# Designing a minibinder for a UspA domain-containing protein

The target is a UspA domain-containing protein from the Terrabacteria group.

Target sequence: MEISSILYATDGSPHARKALDWVADIAVRRRAKVIIVTAYEPIPRDLGTPYLEELMARRPAEGEALVREAAAVIDQQGLPHEEEVLEGPAAEAILQVAQVRKVDLIVMGSRGRGRLEAALLGSVSQRVVQEAPCPVLIVR

Starting binder sequence: MAPLEVIDLDDDDQEVVVEFDDDTEEEEMKKQAKEIAARGIKRVAFLLLPEDPNDDILDAALEIIDEVLKRR

Here is the predicted structure of the unmutated complex.
């Protein structure tokens, strides 16, 4: 069976942006659909006015901008793509989408925002590698 | 450094983390990919160290990935 669907997970970090180049190359080679996933931090529901409403508008909009940026790259290759902007812990969001959509491959950066280079993998990528239902490509 | 072959996560499954770097010639990389693909692993992860996409690395990784997917 050949790769027909690829999950690309992004948080806008440099490692995630490098991973997009690898995704584009693989997707062109296999004529694969790219499912672009980002997750934003859960919004505490006890914040009250106006802070709750502000975050409920801002965080999804930031996620939409990230996936739109990545989608433009994939779209330039003439390939099918879909976008998922999710609230929640990133690893759970990635793994749930991979399982529900039955993706053939997950591609993501090795580390996210604000992580130092002391560790090989960030906590999100480490959990995805451990629990993914399919092969995983981690890009540095 | 050679690709990492690491770790049974449980008795029935093997997880292999494969690192690709610039030290390995194309022919050796192909040989390693075939050997890994033949091992019957069920789960694989790749750590890609080069900054930009590399055809030889992608060919090797995709050979292993295709074998894993064929068994699903």
């Amino acid at each position: 069976m050949e790769i027909s669907s690829i999950l690309y997970a992004t948080d806008g970090s440099p490692h995630a942006r490098k991973a997009l180049d690898w995704v584009a190359d693989i997707a062109v080679r296999r004529r694969a659909k790219v499912i672009i996933v980002t997750a934003y931090e859960p919004i505490p529901r006890d914040l009250g006015t106006p802070y709750l409403e502000e975050l409920m508008a801002r965080r999804p909009a930031e996620g939409e901008a990230l996936v739109r940026e990545a989608a433009a790259v994939i779209d330039q290759q003439g390939l099918p793509h879909e976008e998922e902007v999710l609230e929640g812990p990133a690893a759970e969001a990635i793994l749930q989408v991979a399982q529900v959509r039955k993706v053939d491959l997950i591609v993501m950066g090795s580390r996210g925002r604000g992580r130092l280079e002391a560790a090989l993998l960030g906590s999100v990528s480490q959990r995805v590698v451990q629990e993914a239902p399919c092969p995983v490509l981690i890009v540095r | 450094m050679a690709p990492l072959e690491v770790i049974d996560l449980d008795d029935d499954d093997q997880e292999v983390v494969v690192e690709f770097d610039d030290d390995t010639e194309e022919e050796e990389m192909k040989k390693q990919a075939k050997e890994i693909a033949a091992r019957g692993i069920k789960r694989v992860a790749f750590l890609l160290l080069p900054e930009d996409p590399n055809d030889d690395i992608l060919d090797a990784a995709l050979e292993i990935i295709d074998e894993v997917l064929k068994r699903r």

Every structure and effect described here comes from computer prediction rather than measurement.

## Design 1

Binder L47, in the third strand, rests on target L120 and I138. Loop residue P53 touches target D21, W22 and D25, and D59, in the second helix, forms a salt bridge with target R29. After L47K, P53F and D59E, is predicted binding up, down or flat?

Prediction: Down, so the starting design stays.

K47 moves onto target L121, F53 loses D21, and E59 reaches both R29 and R30. Lysine may suit that hydrophobic patch poorly, though the three mutations cannot be separated.

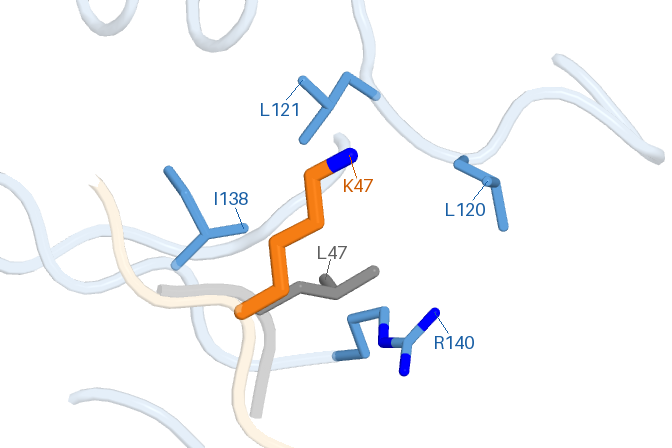
L47K near target L120, L121, I138 and R140, with the old side chain gray, the new one orange and target residues blue. The close-ups each come from a single predicted structure, whose polar contacts are dashed; some don't hold up in repeat predictions, and the text doesn't count them.

## Design 2

Binder loop residue L9 grazes target Q130, D59 pairs with target R29, and K70, in the second helix, grazes target M1. What would you expect L9G, D59N and K70L to do to binding?

Prediction: Probably weaken it.

G9 has no lasting contact, L70 still grazes target M1, and N59 only hydrogen-bonds to R29. The lost charge pairing is one possible cause.

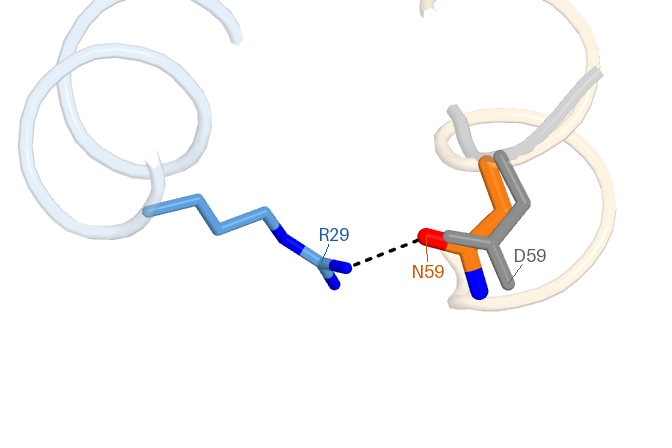
D59N near target R29.

## Design 3

Binder P53 lies against target D21, W22 and D25. In the second helix, D55 pairs with target R29 but sits near the like-charged D25, while terminal R72 brushes target P133 and C134. Should P53W, D55E and R72K go into affinity maturation?

Prediction: No; they seem to undermine binding.

E55 keeps the salt bridge and escapes target D25, W53 loses D21, and K72 brushes only P133. Tryptophan may fit the loop less well than compact proline, but it is not tested alone.

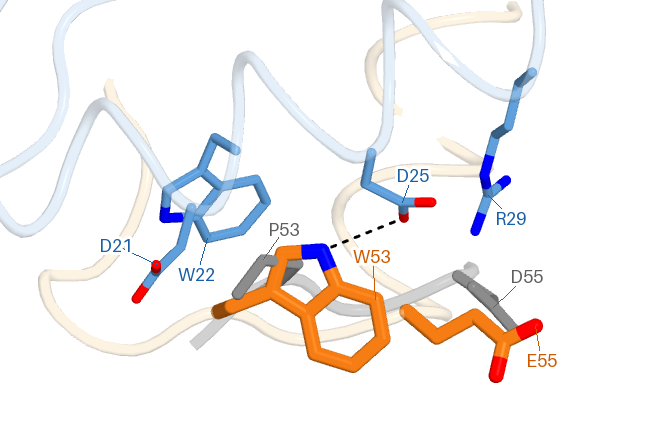
P53W and D55E near target D21, W22, D25 and R29.

## Design 4

Binder I57, in the second helix, leans on target W22. Does I57T strengthen or weaken the modelled complex?

Prediction: It weakens it.

T57 makes no lasting contact, and binder P53 slips off target D21 and D25. Smaller, polar threonine probably cannot cover the tryptophan ring as isoleucine does.

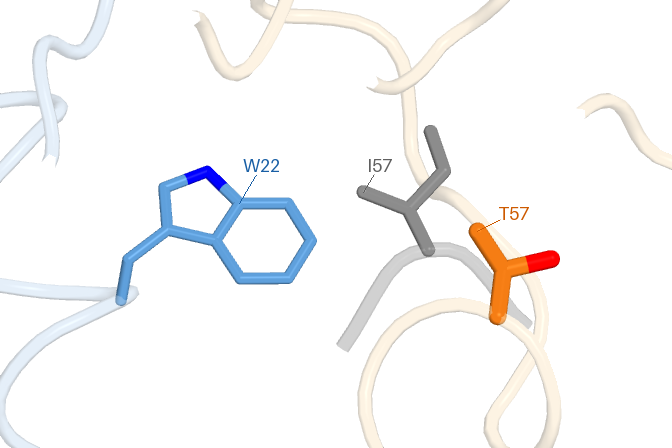
I57T near target W22.

## Design 5

Binder P53 touches target D21, W22 and D25. In the second helix, L58 nestles among target W22, D25, I26 and R29, and L62 lies on R30. Could P53T, L58Y and L62Q weaken the predicted interaction?

Prediction: Yes, it likely becomes much weaker.

The binder has no reliable placement, so its new contacts are unknown. Tyrosine may be too large for the space L58 fills, though the other mutations could contribute.

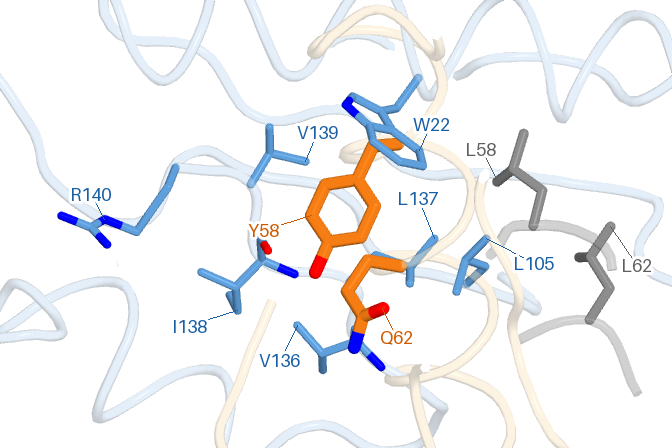
L58Y and L62Q laid onto the earlier design's pose, with target W22, L105, V136, L137, I138, V139 and R140.

## Design 6

Binder A33, in the first helix, has no lasting target contact. L47 rests on target L120 and I138, and P53 on D21, W22 and D25. Is predicted binding up, down or flat after A33Y, L47N and P53F?

Prediction: Down.

Y33 stays off the target, N47 exchanges L120 for R140, and F53 keeps only W22. As in design 1, a polar residue at 47 accompanies F53 and binder I57 leaves target W22, so either shared change could be responsible.

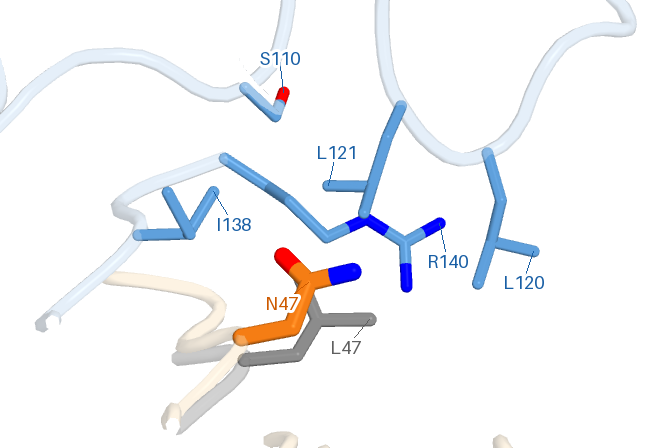
L47N near target S110, L120, L121, I138 and R140.

## Design 7

Binder R43, in the third strand, hydrogen-bonds to the backbone of target V129 and Q130. What effect on binding, if any, would you expect from R43T?

Prediction: It probably weakens it.

T43 has no lasting contact. Arginine can donate hydrogen bonds to the carbonyls exposed at the end of a helix, and threonine is probably too short to reach them.

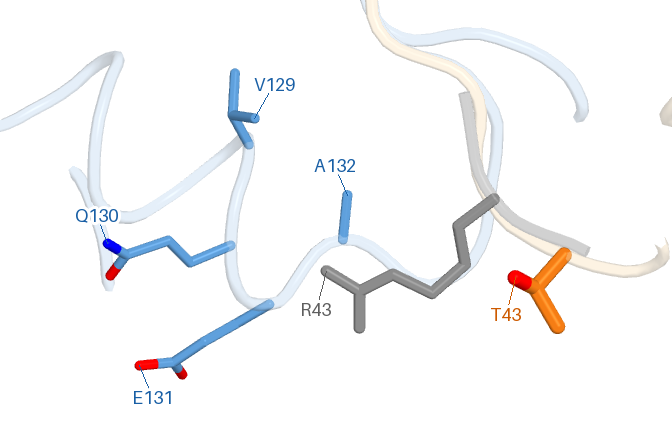
R43T near target V129, Q130, E131 and A132.

## Design 8

Binder L62, in the second helix, lies against target R30. Should L62E go into affinity maturation?

Prediction: Yes; it seems to boost binding, and this becomes the best design so far.

E62 still lies against target R30 and adds salt bridges with R29 and R30. Glutamate likely suits this basic patch because its carbon chain preserves packing while its tip supplies the opposite charge. Later designs carry L62E.

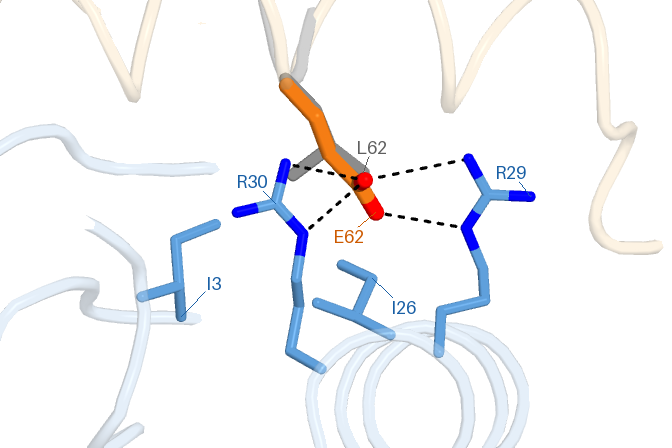
L62E near target I3, I26, R29 and R30.

## Design 9

Binder F46, in the third strand, pairs its backbone with target V136 and I138 and rests its ring on L137. Does F46Y strengthen or weaken the modelled complex?

Prediction: It weakens it greatly.

Y46 now contacts target L121, V129, V136 and I138, while binder L47 takes over the backbone pairing and the L137 contact. The strand appears to slip by one residue, perhaps because the original site cannot accommodate a hydroxyl.

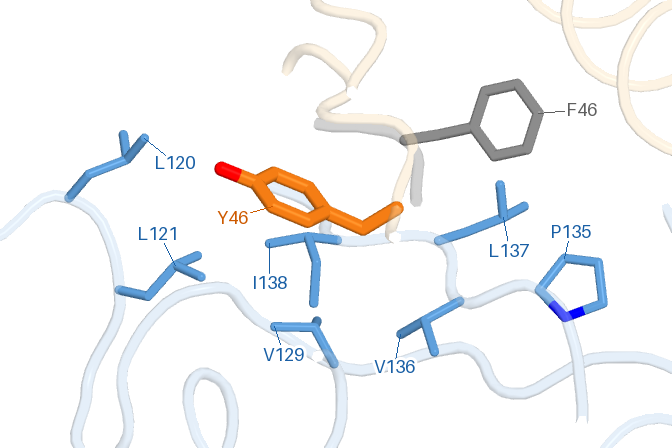
F46Y near target L120, L121, V129, P135, V136, L137 and I138.

## Design 10

Binder D8, in the first strand, and loop residue D10 have no lasting target contacts. P50, in the loop after the third strand, touches target W22. Could D8P, D10R and P50V weaken the predicted interaction?

Prediction: Unlikely; they should strengthen it, making this the best design so far.

V50 keeps target W22 and adds a backbone hydrogen bond to K18. P8 stays off the target, R10 grazes Q130, and binder R43 also reaches the backbone of target A132. Replacing proline may let the loop settle better, but no mutation is isolated. All three carry forward with L62E.

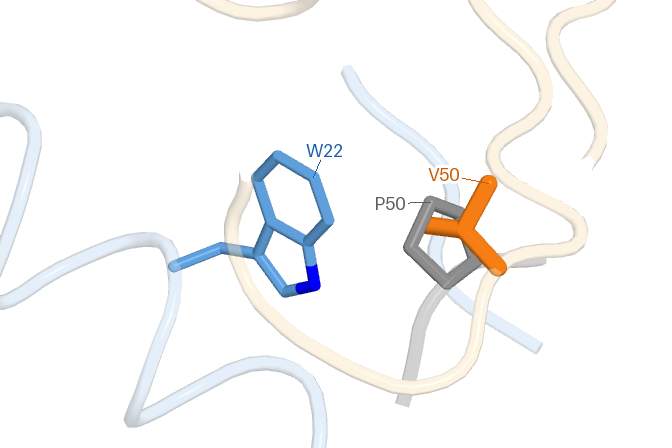
P50V near target W22.

## Design 11

Binder I65, in the second helix, sits against target I3, L105 and P135. After I65T, is predicted binding up, down or flat?

Prediction: Flat, so design 10 remains the best design so far.

T65 loses target L105 but keeps I3 and P135, while binder L69 leaves P135. Threonine's similar branched shape may preserve enough packing.

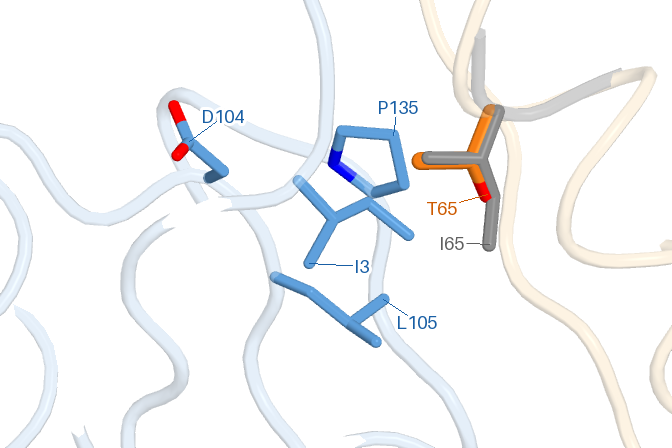
I65T near target I3, D104, L105 and P135.

## Design 12

Binder K70 only skims target M1. What would you expect K70E to do to binding?

Prediction: Probably nothing, and it is not kept.

E70 hydrogen-bonds to the backbone of target M1. A bond to an exposed, possibly mobile chain end may be worth little.

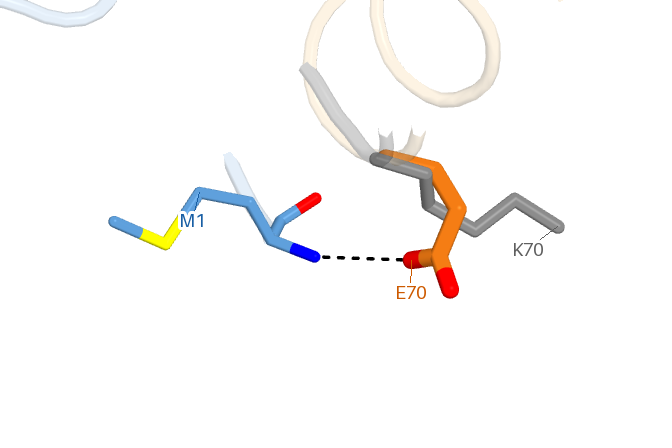
K70E near target M1.

## Design 13

Binder R43 bonds to the backbone of target V129, Q130 and A132. Loop residue E51 grazes target K18, and E62 pairs with R29 and R30. Should R43E, E51R and E62D go into affinity maturation?

Prediction: No; they seem to undermine binding severely.

No dependable bound arrangement emerges. Glutamate cannot replace arginine as a donor to carbonyls, R51 may repel target K18, and aspartate has a shorter reach. Their separate effects are unknown.

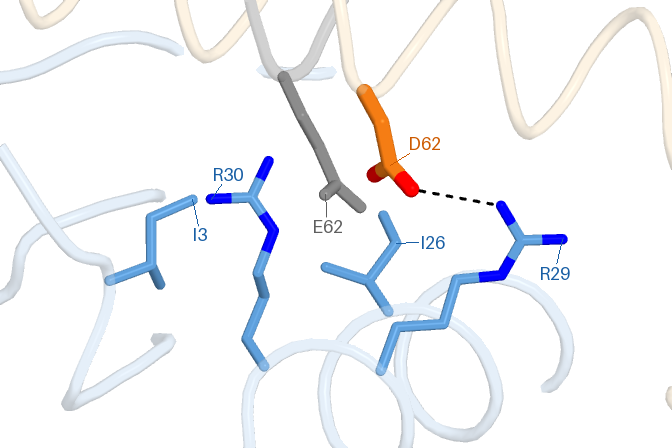
E62D near target I3, I26, R29 and R30.

## Design 14

Binder D55 forms a salt bridge with target R29. Does D55Y strengthen or weaken the modelled complex?

Prediction: It does neither and is not kept.

Y55 only brushes target D25 and R29, and binder P53 leaves D25. The salt bridge may be dispensable because binder D59 and E62 also pair with that arginine.

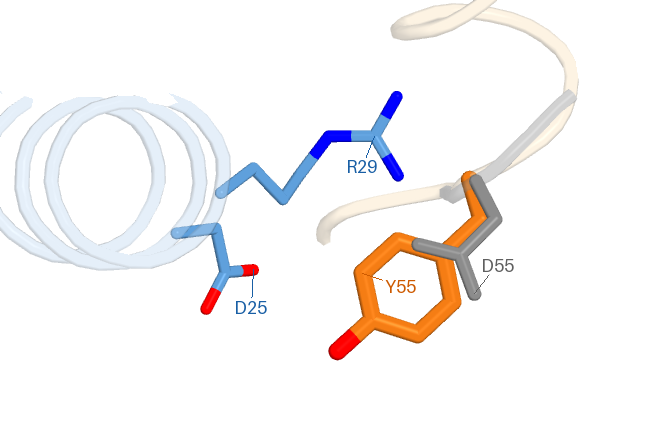
D55Y near target D25 and R29.

## Design 15

Binder L9 rests on target V129. V44, in the third strand, touches target P135 and pairs its backbone with V136, while K70 skims M1. Could L9Q, V44I and K70R weaken the predicted interaction?

Prediction: Yes, they likely weaken it greatly.

Q9 leaves target V129, while I44 and R70 keep their predecessors' contacts. Binder R43 loses target A132, and binder R72 trades a salt bridge with target D104 for a bond to the P133 backbone. Lost hydrophobic cover may matter, but these contacts do not fully explain so large a drop.

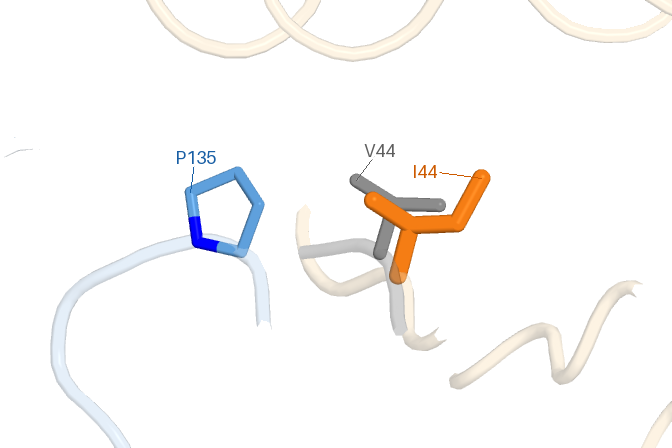
V44I near target P135.

## Design 16

Binder R43 hydrogen-bonds to the backbone of target V129, Q130 and A132. Is predicted binding up, down or flat after R43Y?

Prediction: Down.

Y43 rests on target P133 and makes none of those bonds. Together with R43T, this suggests that arginine's hydrogen bonding matters and bulk alone cannot replace it.

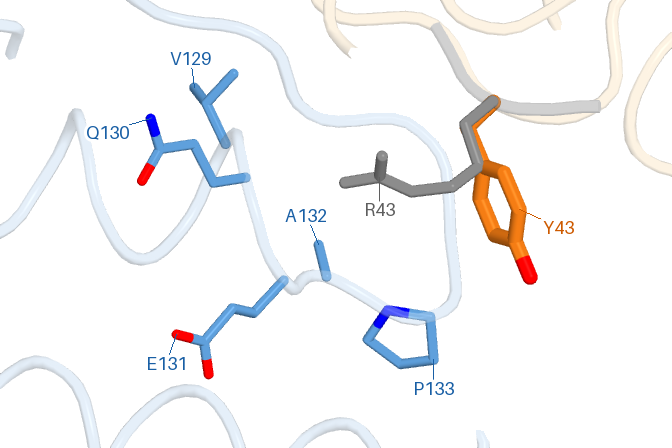
R43Y near target V129, Q130, E131, A132 and P133.

## Design 17

Binder L69, late in the second helix, fits among target E2, I3, D104 and P135. What would you expect L69F to do to binding?

Prediction: Probably weaken it sharply.

The binder no longer has a trustworthy position on the target. Both side chains are hydrophobic, so the likely problem is shape: a rigid ring may not fit where leucine does.

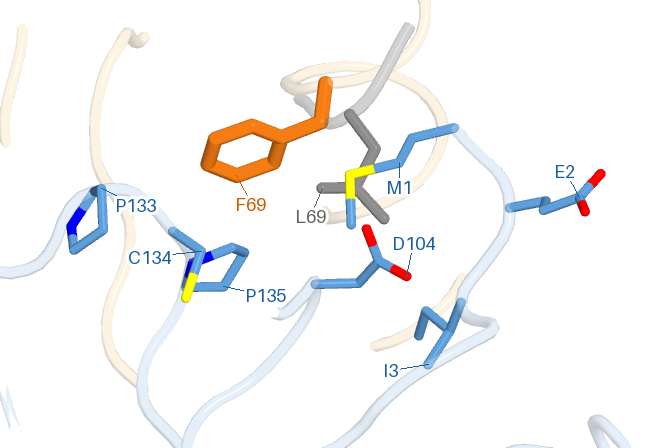
L69F near target M1, E2, I3, D104, P133, C134 and P135.

## Design 18

Binder E51 makes only glancing contact with target K18. Should E51D go into affinity maturation?

Prediction: It is optional; binding seems unaffected, and the mutation is not kept.

D51 grazes target K18 in the same way. The charge is unchanged, and length probably matters little for so loose a contact.

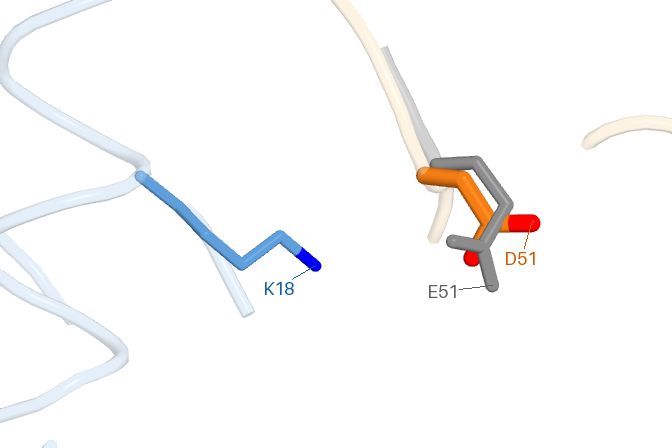
E51D near target K18.

## Design 19

Binder L47 rests on target L120 and I138, loop residue N54 brushes target W22, and K70 skims M1. Do L47A, N54Y and K70L strengthen or weaken the modelled complex?

Prediction: They weaken it greatly.

The binder's placement becomes too uncertain to assign contacts. Alanine would leave the hydrophobic patch largely uncovered, although the other mutations may share the blame.

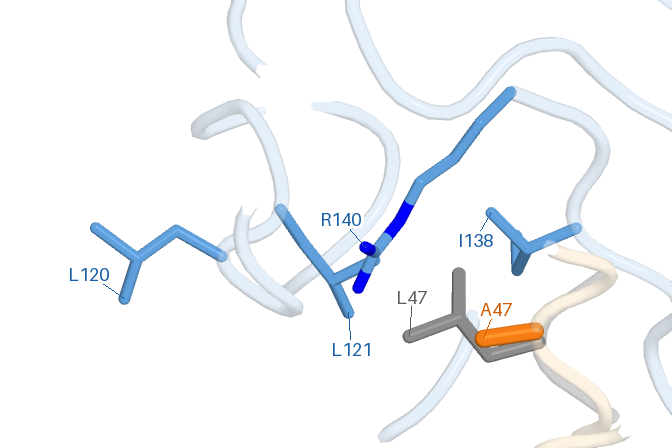
L47A near target L120, L121, I138 and R140.

## What the target wants from a binder

The best design overall is design 10, which carries D8P, D10R, P50V and L62E and is predicted to bind far better than the start.

Final binder sequence: MAPLEVIPLRDDDQEVVVEFDDDTEEEEMKKQAKEIAARGIKRVAFLLLVEDPNDDILDAAEEIIDEVLKRR

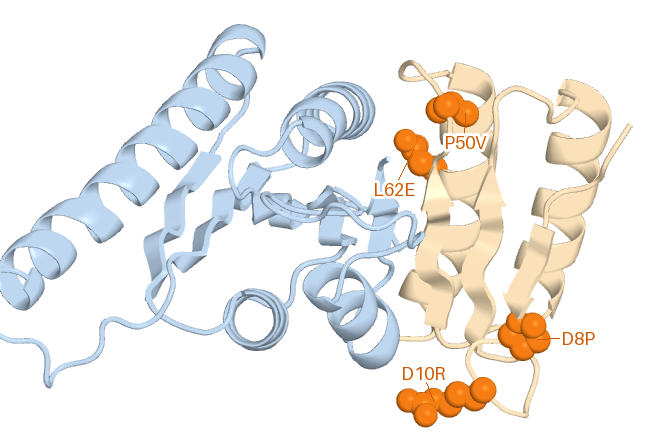
The final complex, with the target pale blue, the binder pale orange and side chains that differ from the start as orange spheres.

The predictions favor a binder strand whose V44, F46 and L48 pair with the target backbone at V136, I138 and R140. They prefer phenylalanine to tyrosine at binder position 46, and arginine at 43 to reach the target backbone around V129 to A132. Leucine at 47 seems to suit target L120 and I138, although every replacement comes with other mutations.

Along the binder's second helix, the predictions favor nonpolar I57 and L58 against target W22, with I57 tested alone, and leucine at 69 near target I3 and P135. Target R29 and R30 call for acidic partners, most clearly glutamate at binder position 62, alongside D59 and D66. V50 also covers target W22, but its benefit cannot be separated from D8P and D10R.

Binder positions 51, 55, 65 and 70 tolerate the single mutations tried. The changes to avoid, on these predictions, are losing R43, adding a hydroxyl at 46, putting a small polar residue at 57 and placing an aromatic ring at 69. Aromatic residues at 53 and 58 are also suspect, though neither is tested alone.